Side-chain choices in a minibinder against a dioxygenase LigA domain

The target is a Pseudomonadota protein containing the LigA subunit domain of the extradiol ring-cleavage dioxygenase LigAB.

Target sequence: MSRRDLEKFLFRFDKEPDLQAAFAEAPEKAFAAFDLSEAEVAVLAARDVATLYEWGLHPLLIRNFAGTVGVRYVGEYRRRGLT

The starting binder has 94 residues: SGGKRLTLADLDAMYAQVSNARSAEDVIEIVRRNGLLESRSISPEAVFYGVAGYSFATDDLADGKIDFETFRDEIREAVRDFRRYLRQALEALQ

Predicted starting complex, target first:
């Protein structure tokens, strides 16, 4: 199953305050315009950034999502790239 | 040399060209001609958001989800995002 709509969701989520607000109010409100699988919905609603990494989503998208929804994010590439 | 390094002036020019485009085909050619998709930058964020924004906008247009004016607006936003991240990286070097 393609992760294209999950990537698109994460991309738009970072850029759209209305989408962020919808997610904060009730995650299902944020997903209406996206073709997400049940597993993708569950991972997003749970704020499960580790699974997003395992699925191979772009680290920048994951970090931005984590920062917005208030979970800690530790990117190996960032530590290596900054030192 | 594996790609063009777009300057802030290059991005301002591309933004203006896209703003004056009269069709989706024109927008696509402007982006291609300016080298956005092959671009390189000191800001990997700039390249990512510029290219991803273009890719999602073209997909949405092809799928019939957005019209020309929305497509043009989304491409302008991608160019503006590239510029914003590039400016931030340049300022961080000061």
């Amino acid at each position: 199953m393609s992760r294209r709509d999950l990537e698109k969701f994460l991309f738009r989520f970072d850029k759209e305050p209305d989408l962020q607000a919808a997610f904060a109010e009730a995650p299902e409100k944020a997903f209406a315009a996206f073709d997400l699988s049940e597993a993708e919905v569950a991972v997003l609603a749970a704020r499960d950034v580790a699974t997003l990494y395992e699925w191979g989503l772009h680290p920048l998208l994951i970090r931005n999502f984590a920062g917005t929804v208030g979970v800690r994010y530790v990117g190996e590439y960032r530590r290596r790239g900054l030192t | 040399s594996g790609g063009k390094r777009l300057t802030l002036a290059d991005l301002d020019a591309m933004y203006a060209q896209v703003s004056n485009a009269r069709s989706a085909e024109d927008v696509i050619e402007i982006v291609r001609r300016n080298g956005l998709l092959e671009s390189r930058s000191i800001s990997p964020e700039a390249v990512f958001y510029g290219v991803a924004g273009y890719s999602f906008a073209t997909d949405d247009l092809a799928d019939g989800k957005i019209d020309f004016e929305t497509f043009r607006d989304e491409i302008r936003e991608a160019v503006r995002d590239f510029r914003r991240y590039l400016r931030q990286a340049l300022e961080a070097l000061q």

The site is mostly helical. The target's Arg4, Lys8, Arg12 and Lys15 supply positive charge, while its Phe11, Leu60 and Leu61 offer nonpolar surface, with Glu7, Asp14, His58 and Asn64 adding polar groups. The binder meets it chiefly through helices 3 and 4. All structures and outcomes here come from computation, with nothing measured. Each variant makes one mutation in the parent, the best binder so far, and is compared with it.

What does arginine in place of Glu74 do in the binder's helix 4?

Result: Predicted binding is stronger, and this variant becomes the parent. Glu74 has no lasting contact with the target, whereas Arg74 lies against target Arg12 despite their like charges. The binder also gains salt bridges from Glu77 to target Arg12 and from Asp59 to target Lys8, which may outweigh the repulsion.

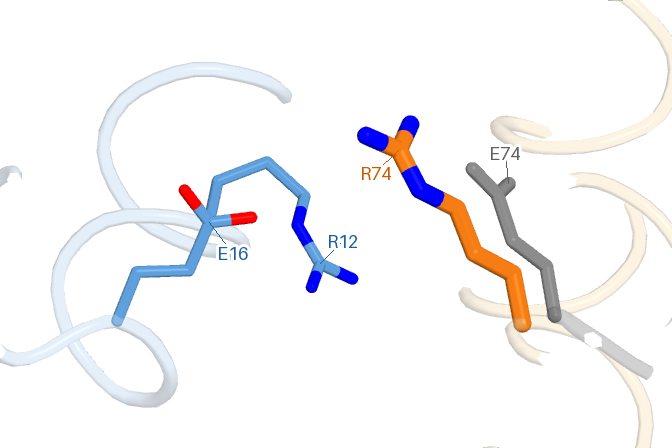
Arginine (orange) in place of binder Glu74 (gray), with target Arg12 and Glu16 in blue. These views use one predicted model apiece and draw its polar contacts as dashes; the text follows the consensus of the predictions, so the two can differ.

How does tyrosine in place of Glu77, also in helix 4, fare?

Result: Predicted binding is far weaker, so the parent stays. Glu77 pairs with target Arg12 and rests against target Lys15, while tyrosine holds on to neither. Losing a negative charge between two basic side chains is a likely cost.

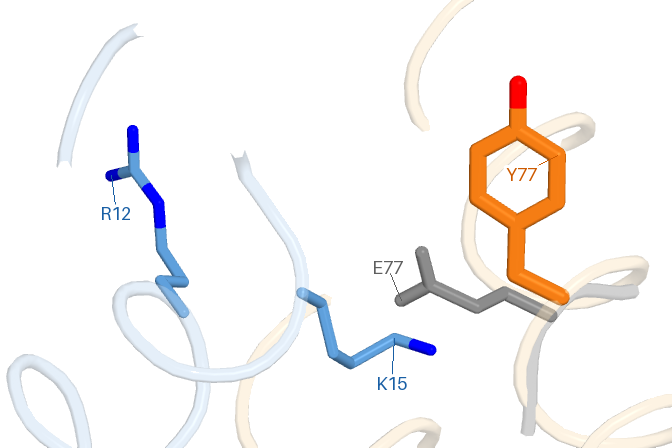
Tyrosine in place of binder Glu77, with target Arg12 and Lys15.

What follows from arginine in place of Phe56 in helix 3?

Result: The variant is dropped, with much weaker predicted binding. The phenylalanine ring nestles among target Arg4, Glu7, Lys8 and Phe11. The arginine variant cannot be placed reliably on the target, so its contacts are unknown, but a positive charge plausibly suits these mostly basic and nonpolar surroundings poorly.

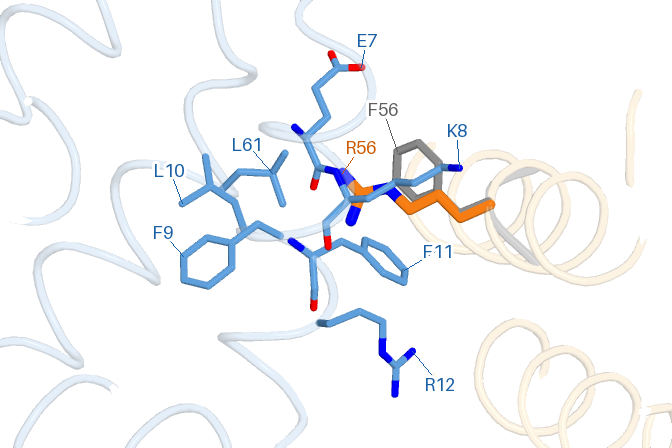
Arginine in place of binder Phe56, overlaid on the parent's pose, with target residues including Glu7, Lys8, Phe11 and Arg12.

What happens with methionine in place of Arg74?

Result: Binding is predicted to weaken, and Arg74 stays. Methionine does not keep arginine's contact with target Arg12. The binder's Glu77 switches its salt bridge from Arg12 to target Lys15, and its Asp59 lets go of target Lys8. A long, flexible side chain alone seems insufficient.

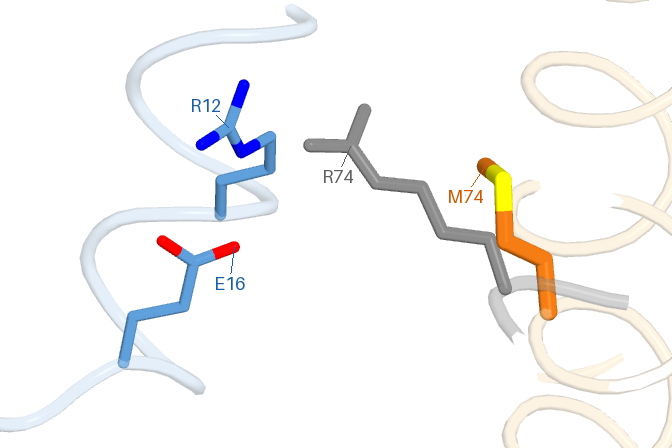
Methionine in place of binder Arg74, with target Arg12 and Glu16.

How does lysine in place of Arg74 compare?

Result: Lysine gives weaker predicted binding and is not kept. It preserves the charge but loses touch with target Arg12, and the salt bridges change just as with methionine. This suggests a role for arginine's flat guanidinium group, which can stack against another arginine.

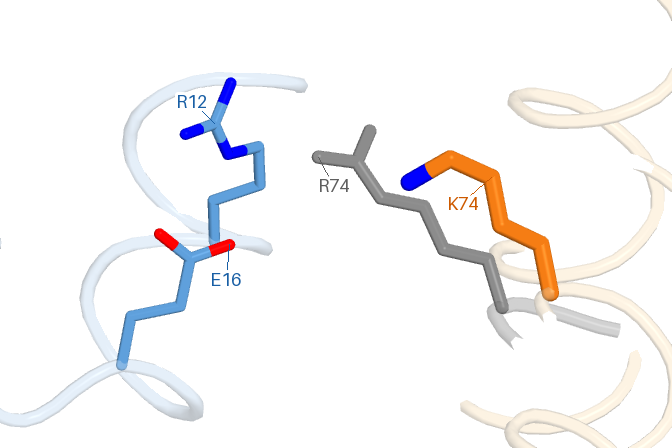
Lysine in place of binder Arg74, with target Arg12 and Glu16.

What is the effect of arginine in place of Glu77?

Result: Predicted binding is much weaker, and Glu77 remains. Arginine still leans on target Lys15 but cannot form the salt bridge to target Arg12. The binder also loses Arg74's contact with Arg12 and Asp59's bridge to target Lys8. Reversing the charge appears to unsettle the surrounding network.

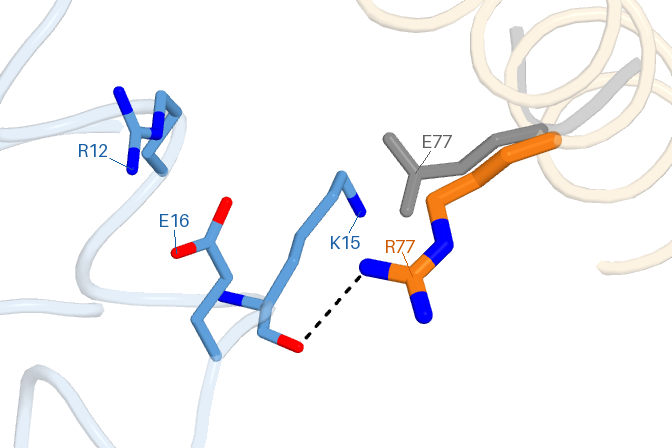
Arginine in place of binder Glu77, with target Arg12, Lys15 and Glu16.

What does asparagine in place of Glu77 do?

Result: The parent stands, as predicted binding is weaker. Shorter and neutral, asparagine keeps neither of glutamate's contacts with target Arg12 and Lys15. Binder Arg74 also stops resting on Arg12, and binder Asp59 fits less closely against target Lys8. Polarity seems a poor substitute for charge and reach.

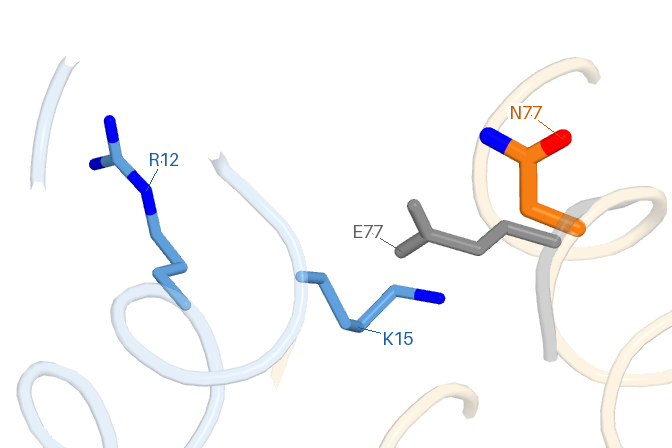
Asparagine in place of binder Glu77, with target Arg12 and Lys15.

How does glutamate in place of Asp59, in helix 3, fare?

Result: The variant has stronger predicted binding and becomes the parent, carrying Arg74 with it. Both acids form salt bridges with target Arg4 and Lys8 and lie against Lys8, so the contacts do not explain the gain. Glutamate's extra methylene may let the same pairs form with less strain.

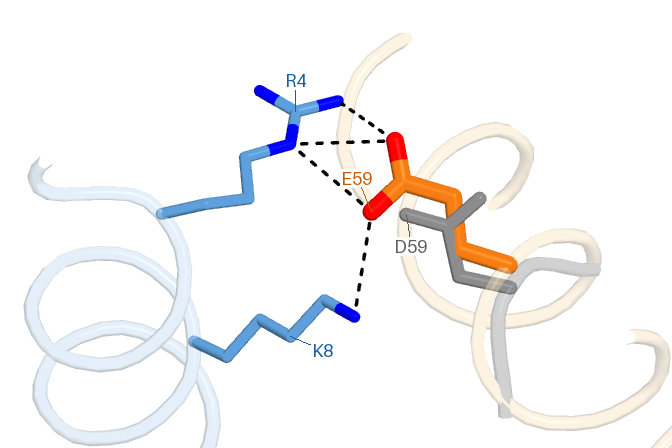
Glutamate in place of binder Asp59, with target Arg4 and Lys8.

What happens with tyrosine in place of Phe48 in helix 3?

Result: Predicted binding is about the same, and Phe48 is retained. Phenylalanine touches target His58, Leu60 and Leu61. Tyrosine keeps His58 and Leu61, gives up Leu60 and adds a hydrogen bond to target Glu7, so the gain and loss may cancel.

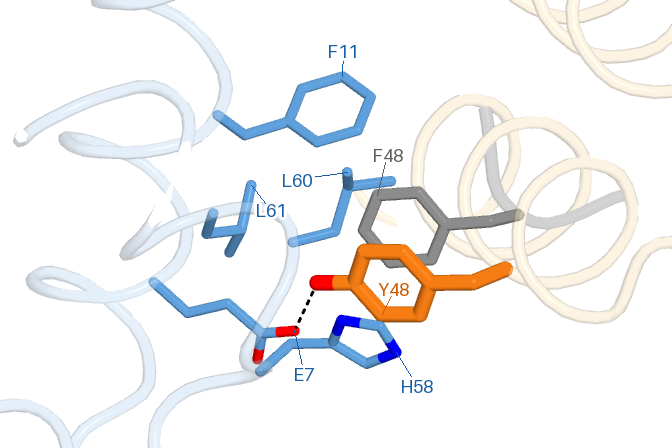
Tyrosine in place of binder Phe48, with target Glu7, Phe11, His58, Leu60 and Leu61.

What comes of aspartate in place of Arg74?

Result: Predicted binding weakens, so Arg74 stays. An acid might be expected to attract target Arg12, yet short aspartate finds no stable partner. The binder's Glu77 trades Arg12 for target Lys15, and its Glu59 loses the bridge to target Lys8. New contacts from binder Tyr49 and Tyr85 to target Asp14 apparently do not compensate.

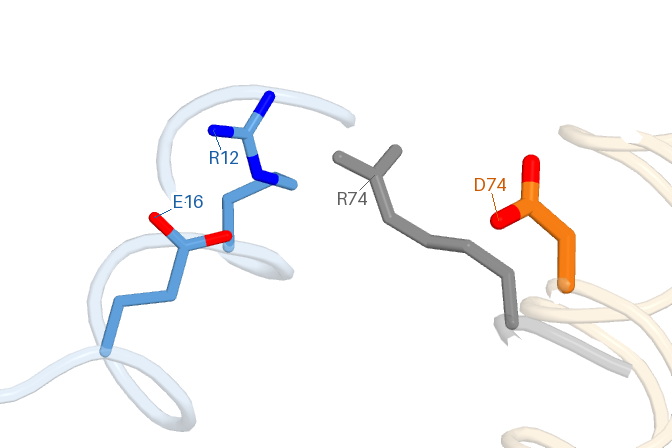
Aspartate in place of binder Arg74, with target Arg12 and Glu16.

How does glutamine in place of Arg74 compare?

Result: This variant is set aside with weaker predicted binding. Glutamine does not engage target Arg12, the salt bridges shift as with aspartate, and binder Tyr49 loses contact with target Lys15. Relieving the repulsion between the arginines seems worth less than the pairings that accompany Arg74.

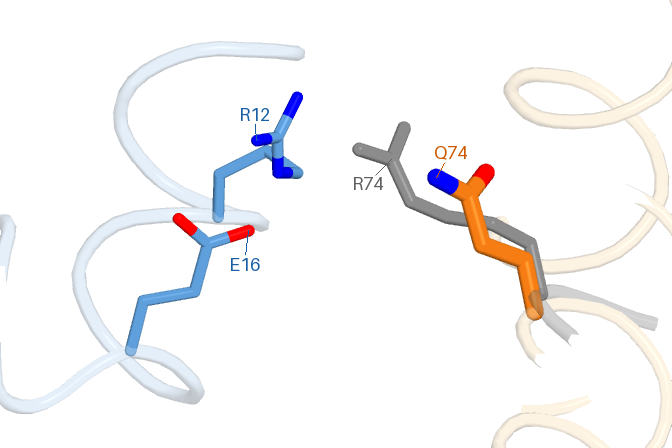
Glutamine in place of binder Arg74, with target Arg12 and Glu16.

What does serine in place of Glu77 do?

Result: Binding is predicted to be weaker, and the parent is unchanged. Serine makes a hydrogen bond to target Lys15, but the bridge to target Arg12 is gone. Binder Phe48 and Tyr49 also part from target Leu60 and Lys15, respectively. A small hydroxyl group probably cannot stand in for the carboxylate.

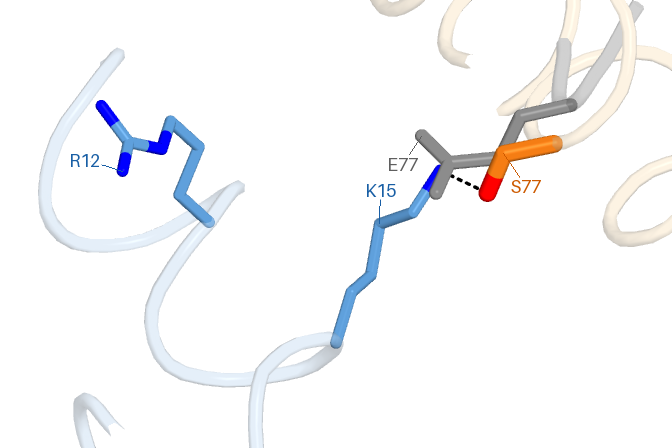
Serine in place of binder Glu77, with target Arg12 and Lys15.

What is the effect of leucine in place of Phe56?

Result: Leucine weakens predicted binding and is not carried forward. It still meets target Arg4, Lys8 and Phe11 but no longer reaches target Glu7. Its nonpolar character seems to preserve much of the fit, though it likely covers less surface than the broad ring.

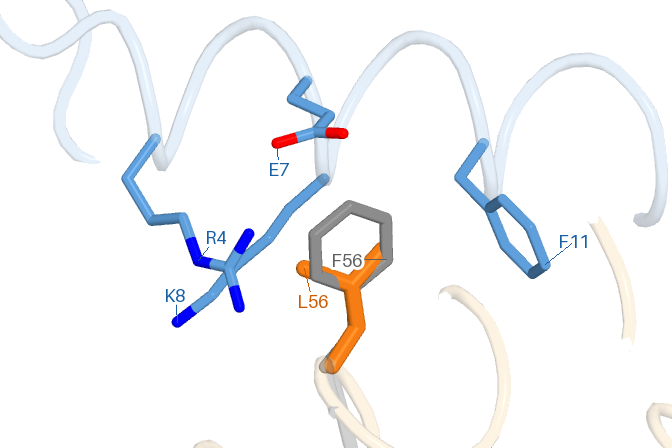
Leucine in place of binder Phe56, with target Arg4, Glu7, Lys8 and Phe11.

What follows from methionine in place of Tyr49 in helix 3?

Result: Predicted binding is stronger, and Met49 joins Glu59 and Arg74 in the parent. Tyrosine touches target Phe11 and Lys15 and makes hydrogen bonds to target Asp14 and Asn64. Methionine lies against target Phe11 and Leu60, while binder Tyr85 gains contact with Leu60 and binder Phe48 loses it. A flexible nonpolar fit may be worth more here than hydrogen bonds that compete with water.

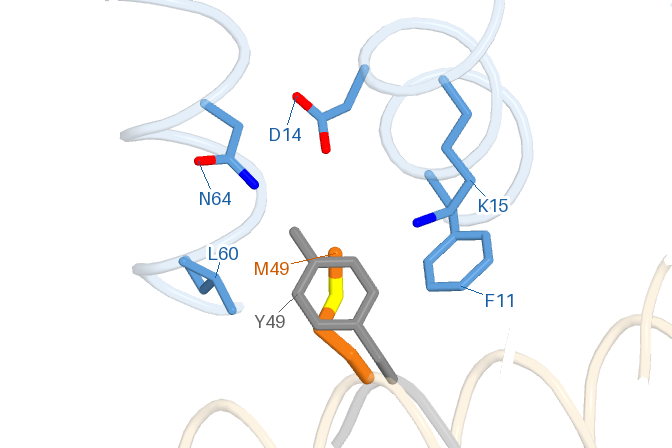
Methionine in place of binder Tyr49, with target Phe11, Asp14, Lys15, Leu60 and Asn64.

How does arginine in place of Phe56 fare in this parent?

Result: Predicted binding is far weaker, and Phe56 stays. Where the ring sits among target Arg4, Glu7, Lys8 and Phe11 in the parent, arginine again yields no trustworthy model of the complex. Glu59 and Met49 evidently do not offset the mutation.

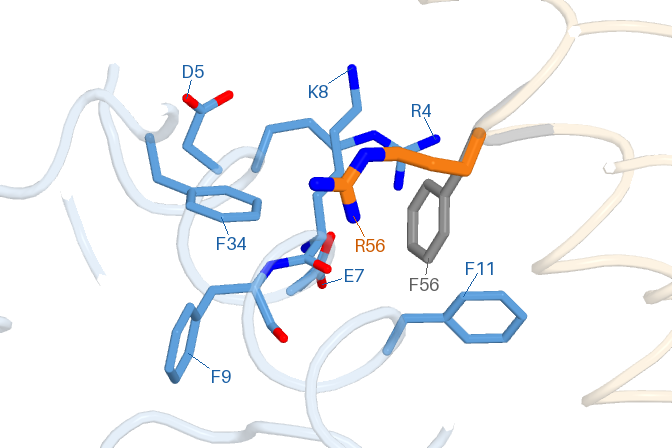
Arginine in place of binder Phe56, overlaid on the parent's pose, with target residues including Arg4, Glu7, Lys8 and Phe11.

What happens with isoleucine in place of Phe48?

Result: The mutation makes predicted binding weaker and is dropped. In this parent phenylalanine spans target His58 and Leu61, whereas isoleucine reaches only His58. Since tyrosine keeps both contacts and is tolerated, the reach of an aromatic ring seems to matter.

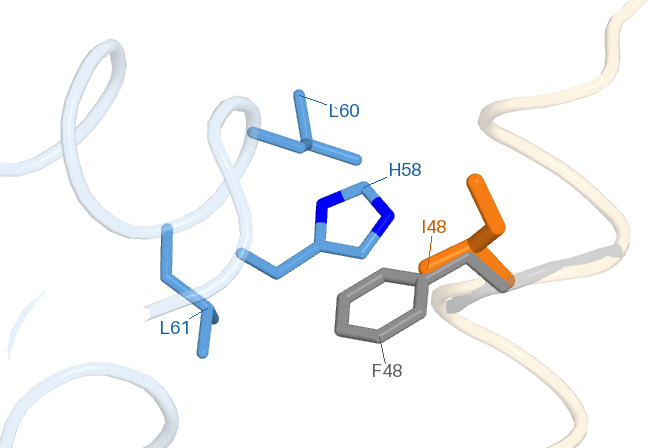
Isoleucine in place of binder Phe48, with target His58, Leu60 and Leu61.

What comes of phenylalanine in place of Glu77?

Result: Weaker predicted binding leaves the parent as it is. The ring finds no steady hold to replace glutamate's contacts with target Arg12 and Lys15, although binder Arg84 no longer sits close to the like charge of Lys15. As with every substitution here, the missing acid is the likely cause.

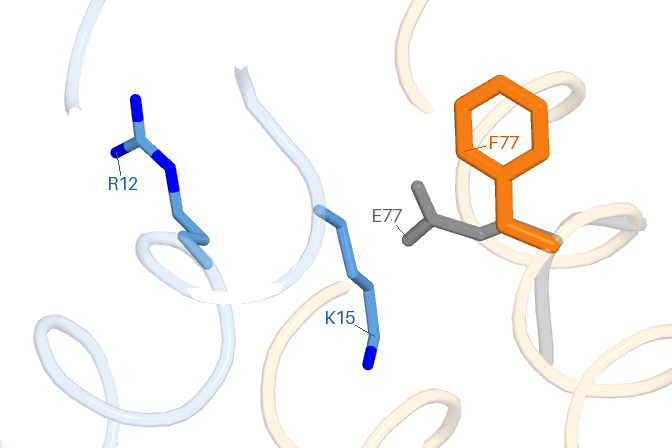
Phenylalanine in place of binder Glu77, with target Arg12 and Lys15.

How does glutamine in place of Phe56 compare?

Result: Binding is predicted to be much weaker, so Phe56 is kept. The ring's fit against target Phe11 and its neighbours gives way to a complex too uncertain to interpret. Glutamine is neutral, so lost nonpolar surface accounts for the results at this position better than charge repulsion alone.

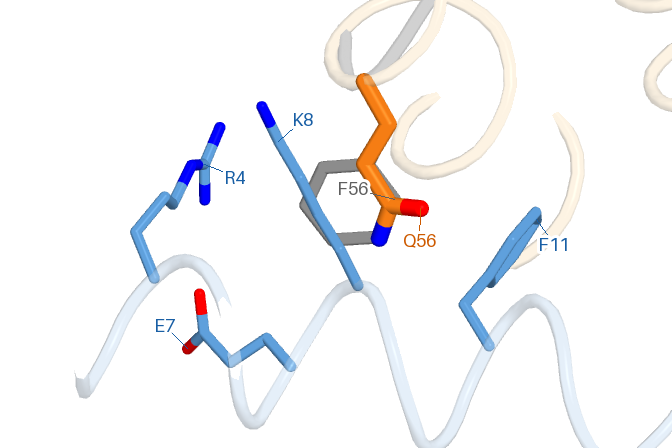
Glutamine in place of binder Phe56, overlaid on the parent's pose, with target Arg4, Glu7, Lys8 and Phe11.

What does arginine in place of Lys65, in a binder loop, do?

Result: Predicted binding is essentially unchanged, and Lys65 stays. Either side chain puts a positive charge near target Lys8, and arginine adds no new contact, which probably explains the even outcome.

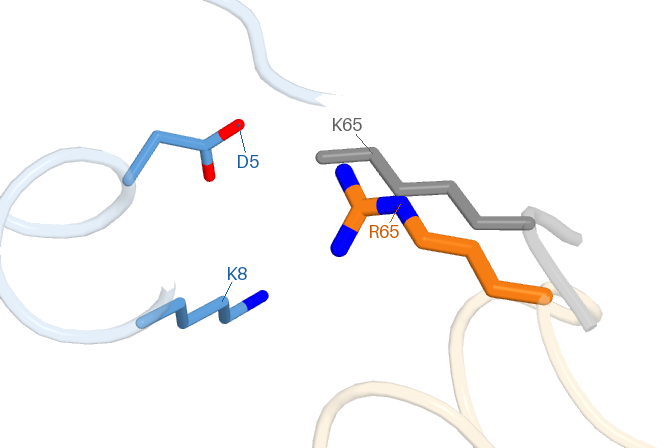
Arginine in place of binder Lys65, with target Asp5 and Lys8.

The best design overall has methionine in place of Tyr49, glutamate in place of Asp59 and arginine in place of Glu74. Its predicted binding is far stronger than the starting binder's, and its interface is modelled with confidence.

Final sequence: SGGKRLTLADLDAMYAQVSNARSAEDVIEIVRRNGLLESRSISPEAVFMGVAGYSFATEDLADGKIDFETFRDRIREAVRDFRRYLRQALEALQ

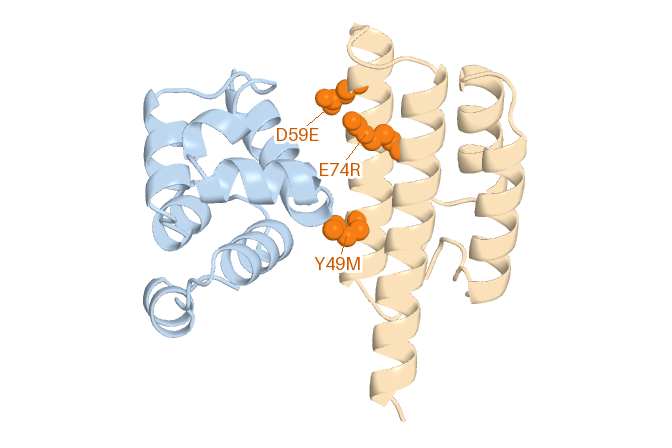
The whole final complex, with the target pale blue, the binder pale orange and the mutated side chains Met49, Glu59 and Arg74 as orange spheres.

Against this target, the predictions favor a nonpolar face on the binder's helix 3. Position 56 does best with phenylalanine beside target Phe11, with leucine a plain loss and arginine or glutamine a large one. Position 48 prefers an aromatic ring that reaches target His58 and Leu61, and position 49 prefers methionine, lying against target Phe11 and Leu60, to tyrosine.

Around that face, the predictions favor acids directed at the target's basic residues. Glutamate at binder position 59 pairs with target Arg4 and Lys8, and glutamate at 77 pairs with target Arg12. Neutral or positive replacements at 77 are best avoided. Binder Asp60 and Asp81 also bridge to target Lys8 and Lys15, respectively, though no variant tests them.

Charge matching alone would mislead at binder position 74. There the predictions favor arginine over every alternative tried, including lysine and both acids, apparently because it rests against target Arg12 and supports the salt bridges around it.